The target was a DUF2564 domain-containing protein from Paenibacillus, or possibly one domain of it. Its binding site was a helical surface with a small hydrophobic centre bordered by polar and charged residues.

Target sequence: MSKRDFSSMQTNTPISQANNAVDRLHQSITQAVSHPTEQLVDQAQNSLAHAEHAVQALQGSENELAAEQTEAWLVEEKSRLAAVNVSEVND

Starting minibinder, 74 residues: SLEKFAGMSKIEIIEEMLRLLEKEGIDKEILEALKRLGEKAKKSPKLAKFAIKLLYRIIKRNFPGVEVPESVLN

Modelled complex:
């Protein structure tokens, strides 16, 4: 049914991309919190680098509130990952 | 004491939460970013509400012995 293509339309804005990147970071950190292994901490670190680049791309965003909220969320996630780095990671 | 939050405006709550984080020794780069968030929140009530929720989570996760009443989230 060709009239069912409406679900494939997604907003792909820099803010939505940054929110998705921080959400993926959040999920990777949650995994590392549950199982603080070197592999999962490394995966979370890689996800952090990706999220930082996505948030940095929000410079000059016309939606300043959303950009500030996304940046603040990234800061919160960095604090979560730092707490994992204090716990046992060389298991 | 928990009484210190009674009657505070949202901005006063944010400033007290930042003071607590600084006293507890949260990472300096993280603290600086949170202070910038607090300054921007002075001009945006929606951002202030968001900042309080975010600071509350950071405090509870990193310093669970610090007493901050859940009522600050109202």
């Amino acid at each position: 049914m060709s009239k069912r293509d409406f679900s494939s339309m997604q907003t792909n804005t820099p803010i939505s991309q940054a929110n998705n990147a921080v959400d993926r970071l959040h999920q990777s950190i949650t995994q590392a919190v549950s199982h603080p292994t070197e592999q999962l901490v490394d995966q979370a670190q890689n996800s952090l680098a990706h999220a930082e680049h996505a948030v940095q791309a929000l410079q000059g965003s016309e939606n300043e509130l959303a950009a500030e909220q996304t940046e603040a969320w990234l800061v919160e996630e960095k604090s979560r990952l730092a707490a994992v780095n204090v716990s046992e990671v060389n298991d | 004491s928990l009484e210190k939050f009674a009657g505070m405006s949202k901005i006063e709550i944010i400033e007290e939460m930042l003071r607590l984080l600084e006293k507890e020794g949260i990472d300096k780069e993280i603290l600086e970013a949170l202070k910038r968030l607090g300054e921007k929140a002075k001009k945006s009530p929606k951002l202030a509400k968001f900042a309080i929720k975010l600071l509350y989570r950071i405090i509870k996760r990193n310093f669970p012995g610090v007493e901050v009443p859940e009522s600050v989230l109202n």

Binder helices 2 and 3 covered target A72 and V75 and formed salt bridges with target E68 and E76. All structures and outcomes were computed by prediction, not measured. Each variant was compared with the baseline, the best design up to that point.

## Trial 1

With F50A and R57H, the modelled complex seemed far more loosely bound. Binder F50 had rested against target Q69, and binder R57 had paired with target E76. The variant could not be placed reliably. Losing the ring, the dependable positive charge or both may have been responsible.

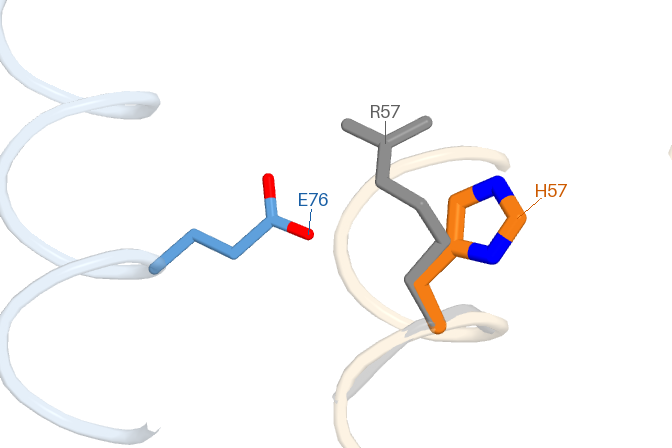
R57H near target E76, overlaid on the baseline pose, with the old side chain gray, the new one orange and the target blue. The close-ups each come from a single predicted structure, whose polar contacts are dashed; the text follows the consensus of the predictions, so the two can differ.

## Trial 2

The I30L and L37I edits hurt predicted binding severely. Binder I30 had touched target S79, and binder L37 target A72, but the variant's pose was uncertain. Both edits preserved size and hydrophobicity, suggesting that branching mattered in at least one place.

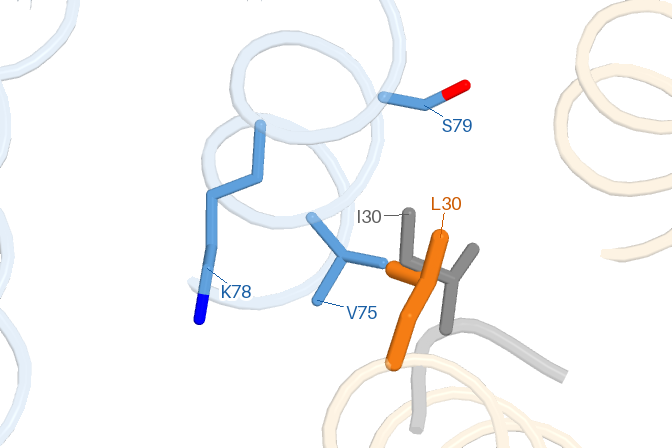
I30L with target V75, K78 and S79.

## Trial 3

L20I with L54V probably improved binding, according to the prediction, and both edits entered the baseline. Binder position 20, in helix 1, had no stable target contact before or after. In helix 3, binder L54 had pressed against target A72 and E76, which the shorter valine only grazed. These contacts did not explain the gain.

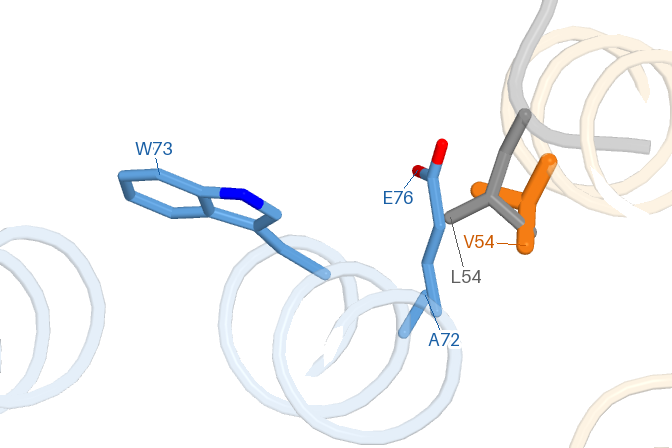
L54V with target A72, W73 and E76.

## Trial 4

E29D and F50M, applied to the new baseline, yielded a much looser predicted binder. Shortening binder E29 removed its salt bridge to target K78, although it also ended a close approach to the like-charged target E52. Methionine kept the ring's contacts with target Q69 and A72. Elsewhere, binder L37 lost target A72 and binder R61 lost its bridge to target E76, suggesting a wider disturbance.

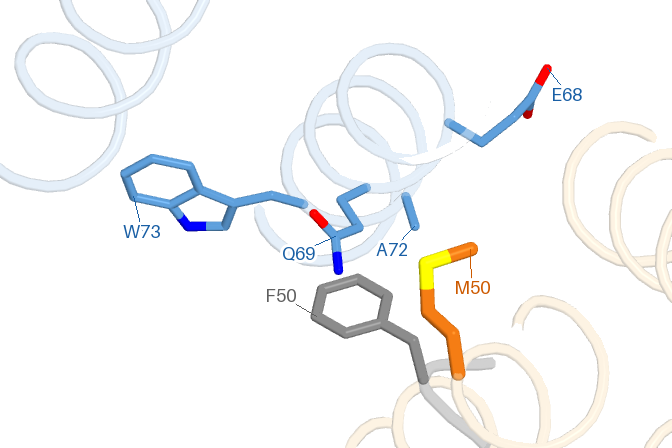
F50M with target E68, Q69, A72 and W73.

## Trial 5

K40N and K46M were predicted to make the design bind the target far worse. Binder K40 had lain along target E68 while pairing with target E71, and binder K46 had touched target L65. No dependable pose emerged, but neutral asparagine could not have replaced that salt bridge.

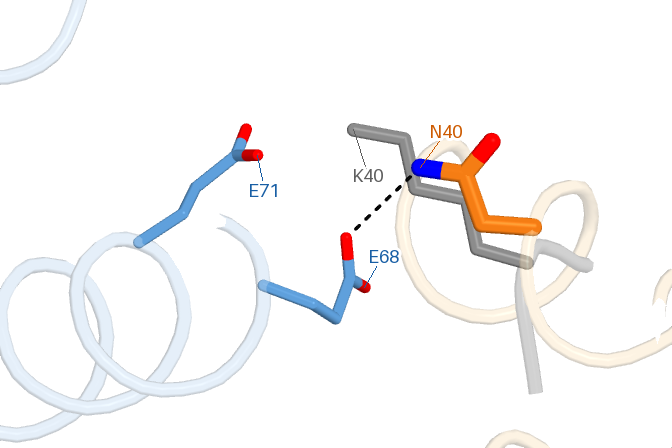
K40N with target E68 and E71.

## Trial 6

If tested, F50K with R61K would be expected to fall far behind the baseline. Binder F50 had covered target Q69 and A72, while binder R61 had bridged to target E76 beside target R80. The new contacts were unresolved, though a charged lysine plausibly suited the small nonpolar target A72 less than a ring did.

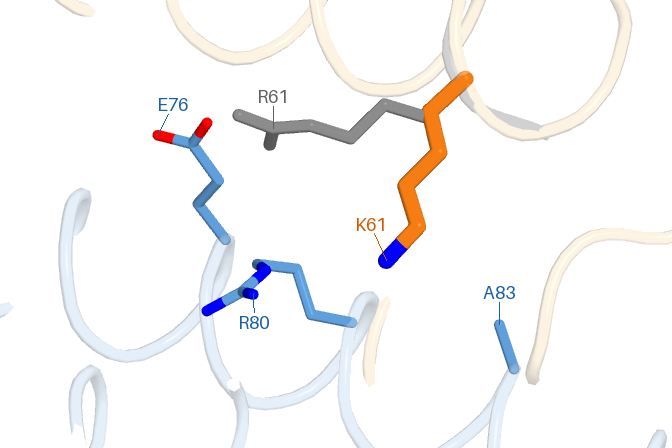
R61K overlaid on the baseline pose, with target E76, R80 and A83.

## Trial 7

With K40R and V54W, the computed complex seemed much less tightly bound. Its geometry was uncertain. Arginine preserved the charge facing target E68 and E71, whereas tryptophan added considerable bulk where valine had skimmed target A72 and E76. Crowding was possible, but neither edit was tried alone.

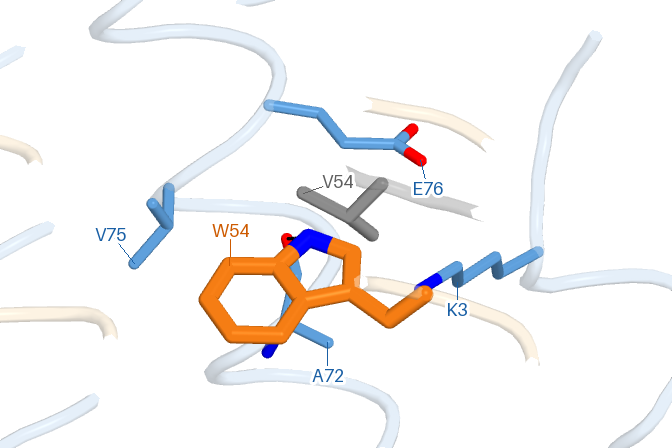
V54W with target K3, A72, V75 and E76.

## Trial 8

The L37Y and V54M edits greatly hurt modelled binding. Both original side chains had faced target A72, from different binder helices. The variant had no reliable placement; larger residues may have kept those helices from approaching the alanine closely.

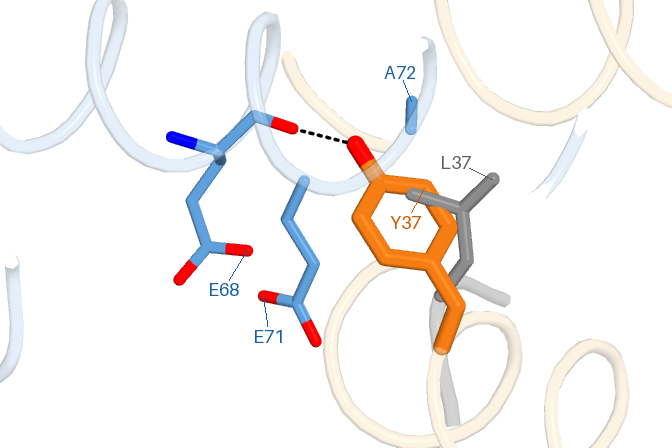
L37Y with target E68, E71 and A72.

## Trial 9

F50V with I58V probably impaired binding, although the predicted loss was less severe than the earlier ones. Binder V50 kept target Q69 but lost A72, and binder V58 kept target S79 but lost E76. The smaller hydrophobic residues apparently reached only part of the original surface.

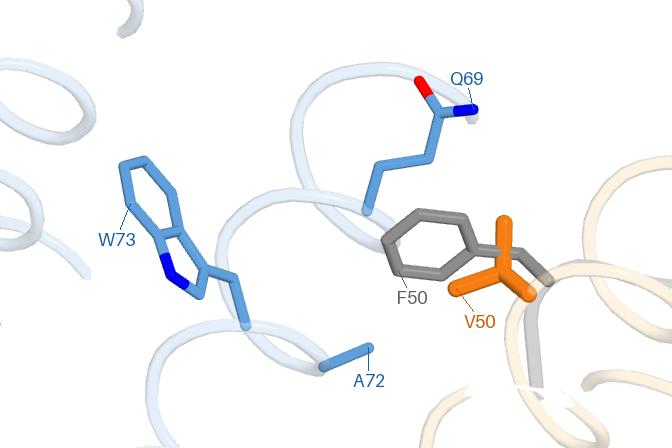
F50V with target Q69, A72 and W73.

## Trial 10

I30Q and F50T yielded a far looser binder in the prediction. Binder Q30 gained a hydrogen bond to target S79 but gave up target K78, and binder T50 only brushed target Q69 and A72. Binder L47 also picked up target Q69, yet the new contacts seemingly could not offset the lost packing.

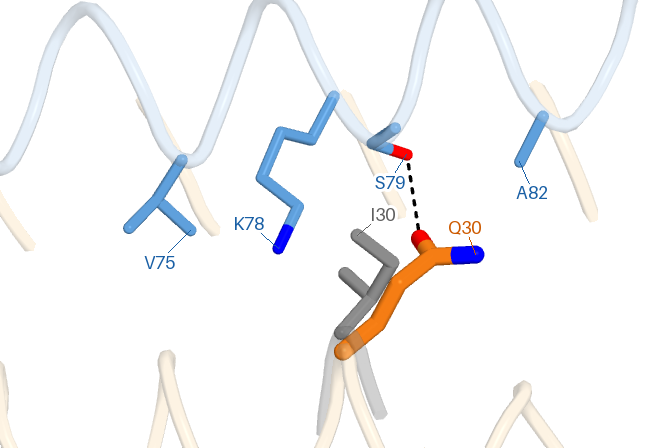
I30Q with target V75, K78, S79 and A82.

## Trial 11

K46Y and R57D were computed to make the design bind much worse. Binder K46 had met target L65, and binder R57 had lain against target E76 in a salt bridge. The pose became uncertain, perhaps because aspartate turned that attraction into repulsion.

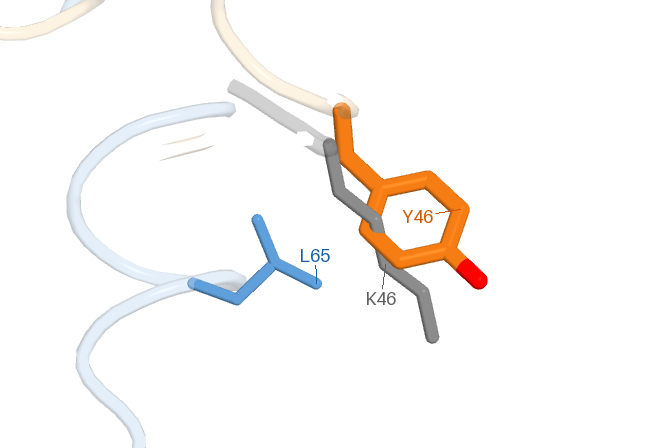
K46Y with target L65.

## Trial 12

In a test, I30Q with F50N would be expected to trail the baseline by a wide margin. Polar amides replaced the hydrophobic groups covering target K78 and S79 and target Q69 and A72, respectively. No trustworthy pose was obtained, consistent with a need for nonpolar packing at one or both positions.

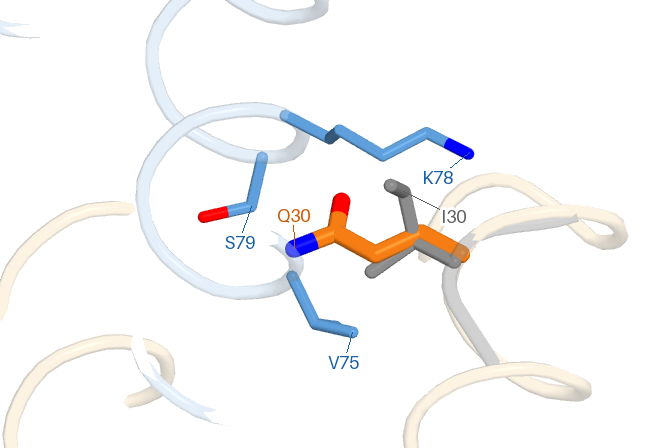
I30Q overlaid on the baseline pose, with target V75, K78 and S79.

## Trial 13

With L34I and K40R, the predicted complex seemed far more weakly held. Binder R40 retained the contact with target E68 and the bridge to E71, but binder I34 scarcely reached target V75, against which leucine had nestled. Poorer hydrophobic fit was a plausible cause, though a cost from arginine could not be excluded.

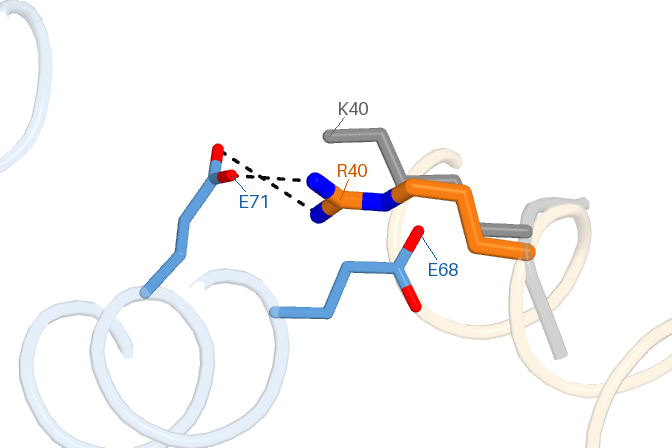
K40R with target E68 and E71.

## Trial 14

The E29D and L47Y edits sharply reduced predicted binding. Binder E29 had paired with target K78, and binder L47 had leaned on target E68. The new arrangement was unclear; aspartate may again have been too short, or tyrosine too bulky.

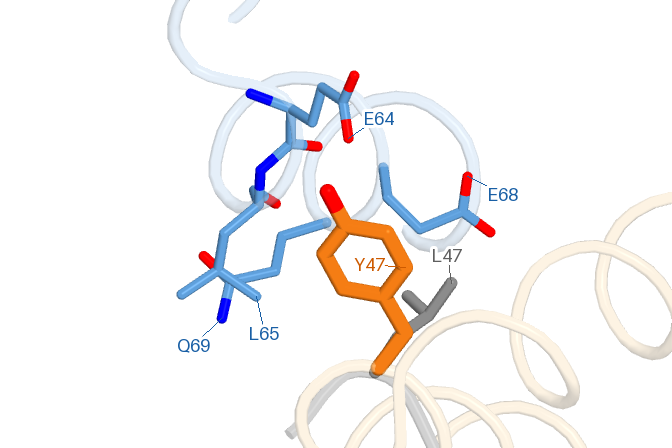
L47Y with target E64, L65, E68 and Q69.

## Trial 15

E29H with I30Y probably impaired binding greatly, as modelled. The edits removed the acid paired with target K78 and put a large ring where isoleucine had fitted against target K78 and S79. Without a settled pose, the effects of charge and shape remained conjectural.

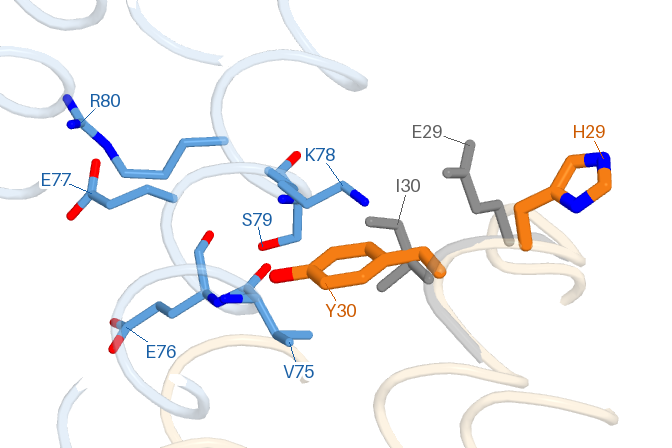
I30Y and E29H overlaid on the baseline pose, with target V75 through R80.

## Trial 16

K40E and L47F, applied together, yielded a much weaker computed binder. Both original residues had contacted target E68, and the lysine had also paired with target E71. The variant's position was uncertain, but glutamate would plausibly be repelled by these two acids, and the ring may have added crowding.

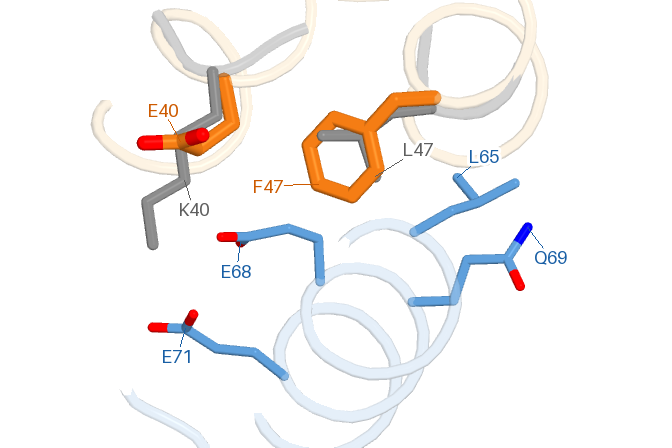
L47F and K40E overlaid on the baseline pose, with target L65, E68, Q69 and E71.

## Trial 17

F50Y and R57P made the design bind far worse in the prediction. Tyrosine still covered target Q69 and A72, but proline lost the salt bridge to target E76 and hardly reached it. Binder I58 also lost target E76, while binder N62 gained a hydrogen bond to target S79. Proline, lacking a backbone hydrogen-bond donor, may have distorted helix 3.

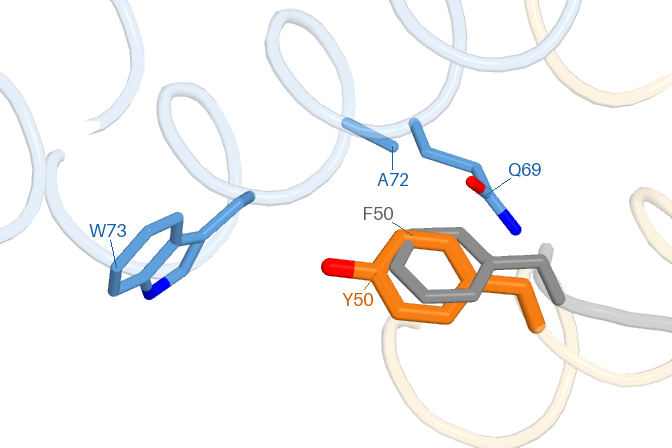
F50Y with target Q69, A72 and W73.

## Trial 18

If tested, K40D with I58S would be expected to come out far behind the baseline. An acid replaced the lysine beside target E68 and E71, and a small polar residue replaced the isoleucine spanning target E76 and S79. The binder could not be positioned with confidence, possibly owing to repulsion and lost packing.

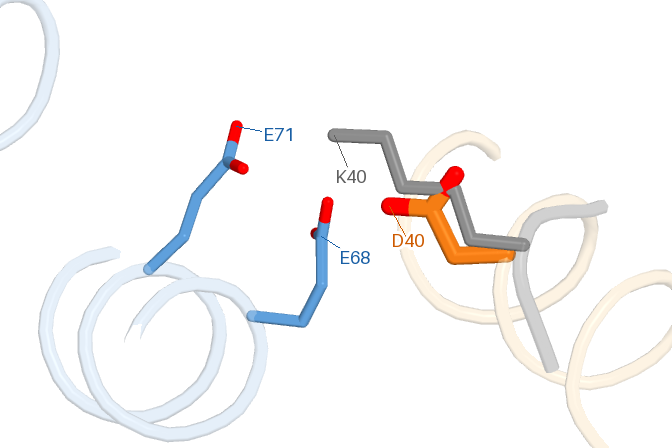
K40D overlaid on the baseline pose, with target E68 and E71.

## Trial 19

With A51L and R61T, the modelled complex seemed more tightly bound, and both edits were kept. Binder L51 lightly touched target A72, whereas alanine had made no stable contact. Binder T61 no longer engaged the target, giving up a bridge to target E76 but also a close contact with the like-charged target R80.

Binder I30 gained target V75 and binder L37 gained target E68 and E71, while binder K40 lost its bridge to target E71. Reduced repulsion and broader packing may have outweighed the lost salt bridges, though neither edit could be credited alone.

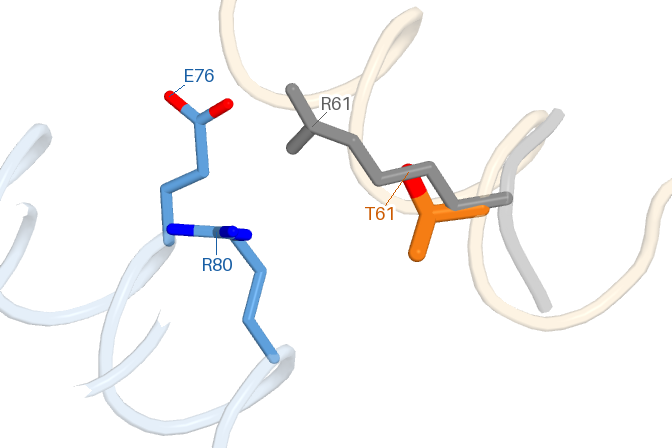
R61T with target E76 and R80.

## Best design and target preferences

The best design carried L20I, A51L, L54V and R61T, and was predicted to bind far better than the start.

Final sequence: SLEKFAGMSKIEIIEEMLRILEKEGIDKEILEALKRLGEKAKKSPKLAKFLIKVLYRIIKTNFPGVEVPESVLN

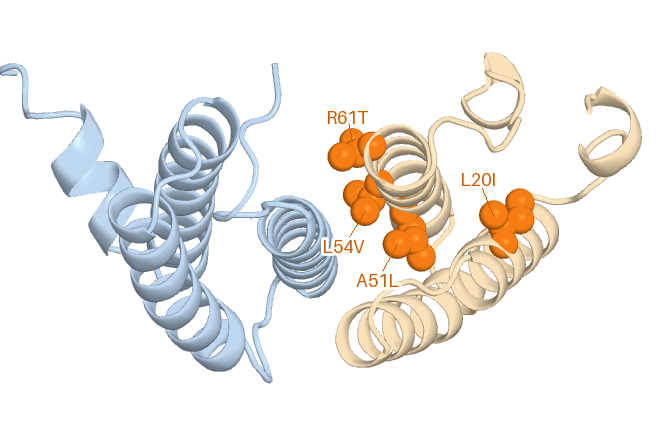
The final complex, with the target pale blue, the binder pale orange and side chains differing from the start shown as orange spheres.

The predictions favored a closely fitted hydrophobic face. Binder I30, A33 and L34 covered target V75, while binder L37, F50 and V54 surrounded target A72. Binder L47 extended the packing to target E68, and binder I58 to target E76 and S79. At the rim, long charged side chains were favored: binder E29 paired with target K78, binder R57 paired with target E76, and binder K40 and K46 lay against target E68 and L65, respectively.

Because edits came in pairs, preferences at single positions remained inferences. The favored designs had valine at binder position 54, later joined by leucine at 51 and neutral threonine at 61. The predictions disfavored variants that replaced binder F50 or R57, placed an acid at binder position 40, altered branching at 30, 34 or 37, shortened 29 or 58, or introduced aromatic bulk at 30, 37, 46, 47 or 54.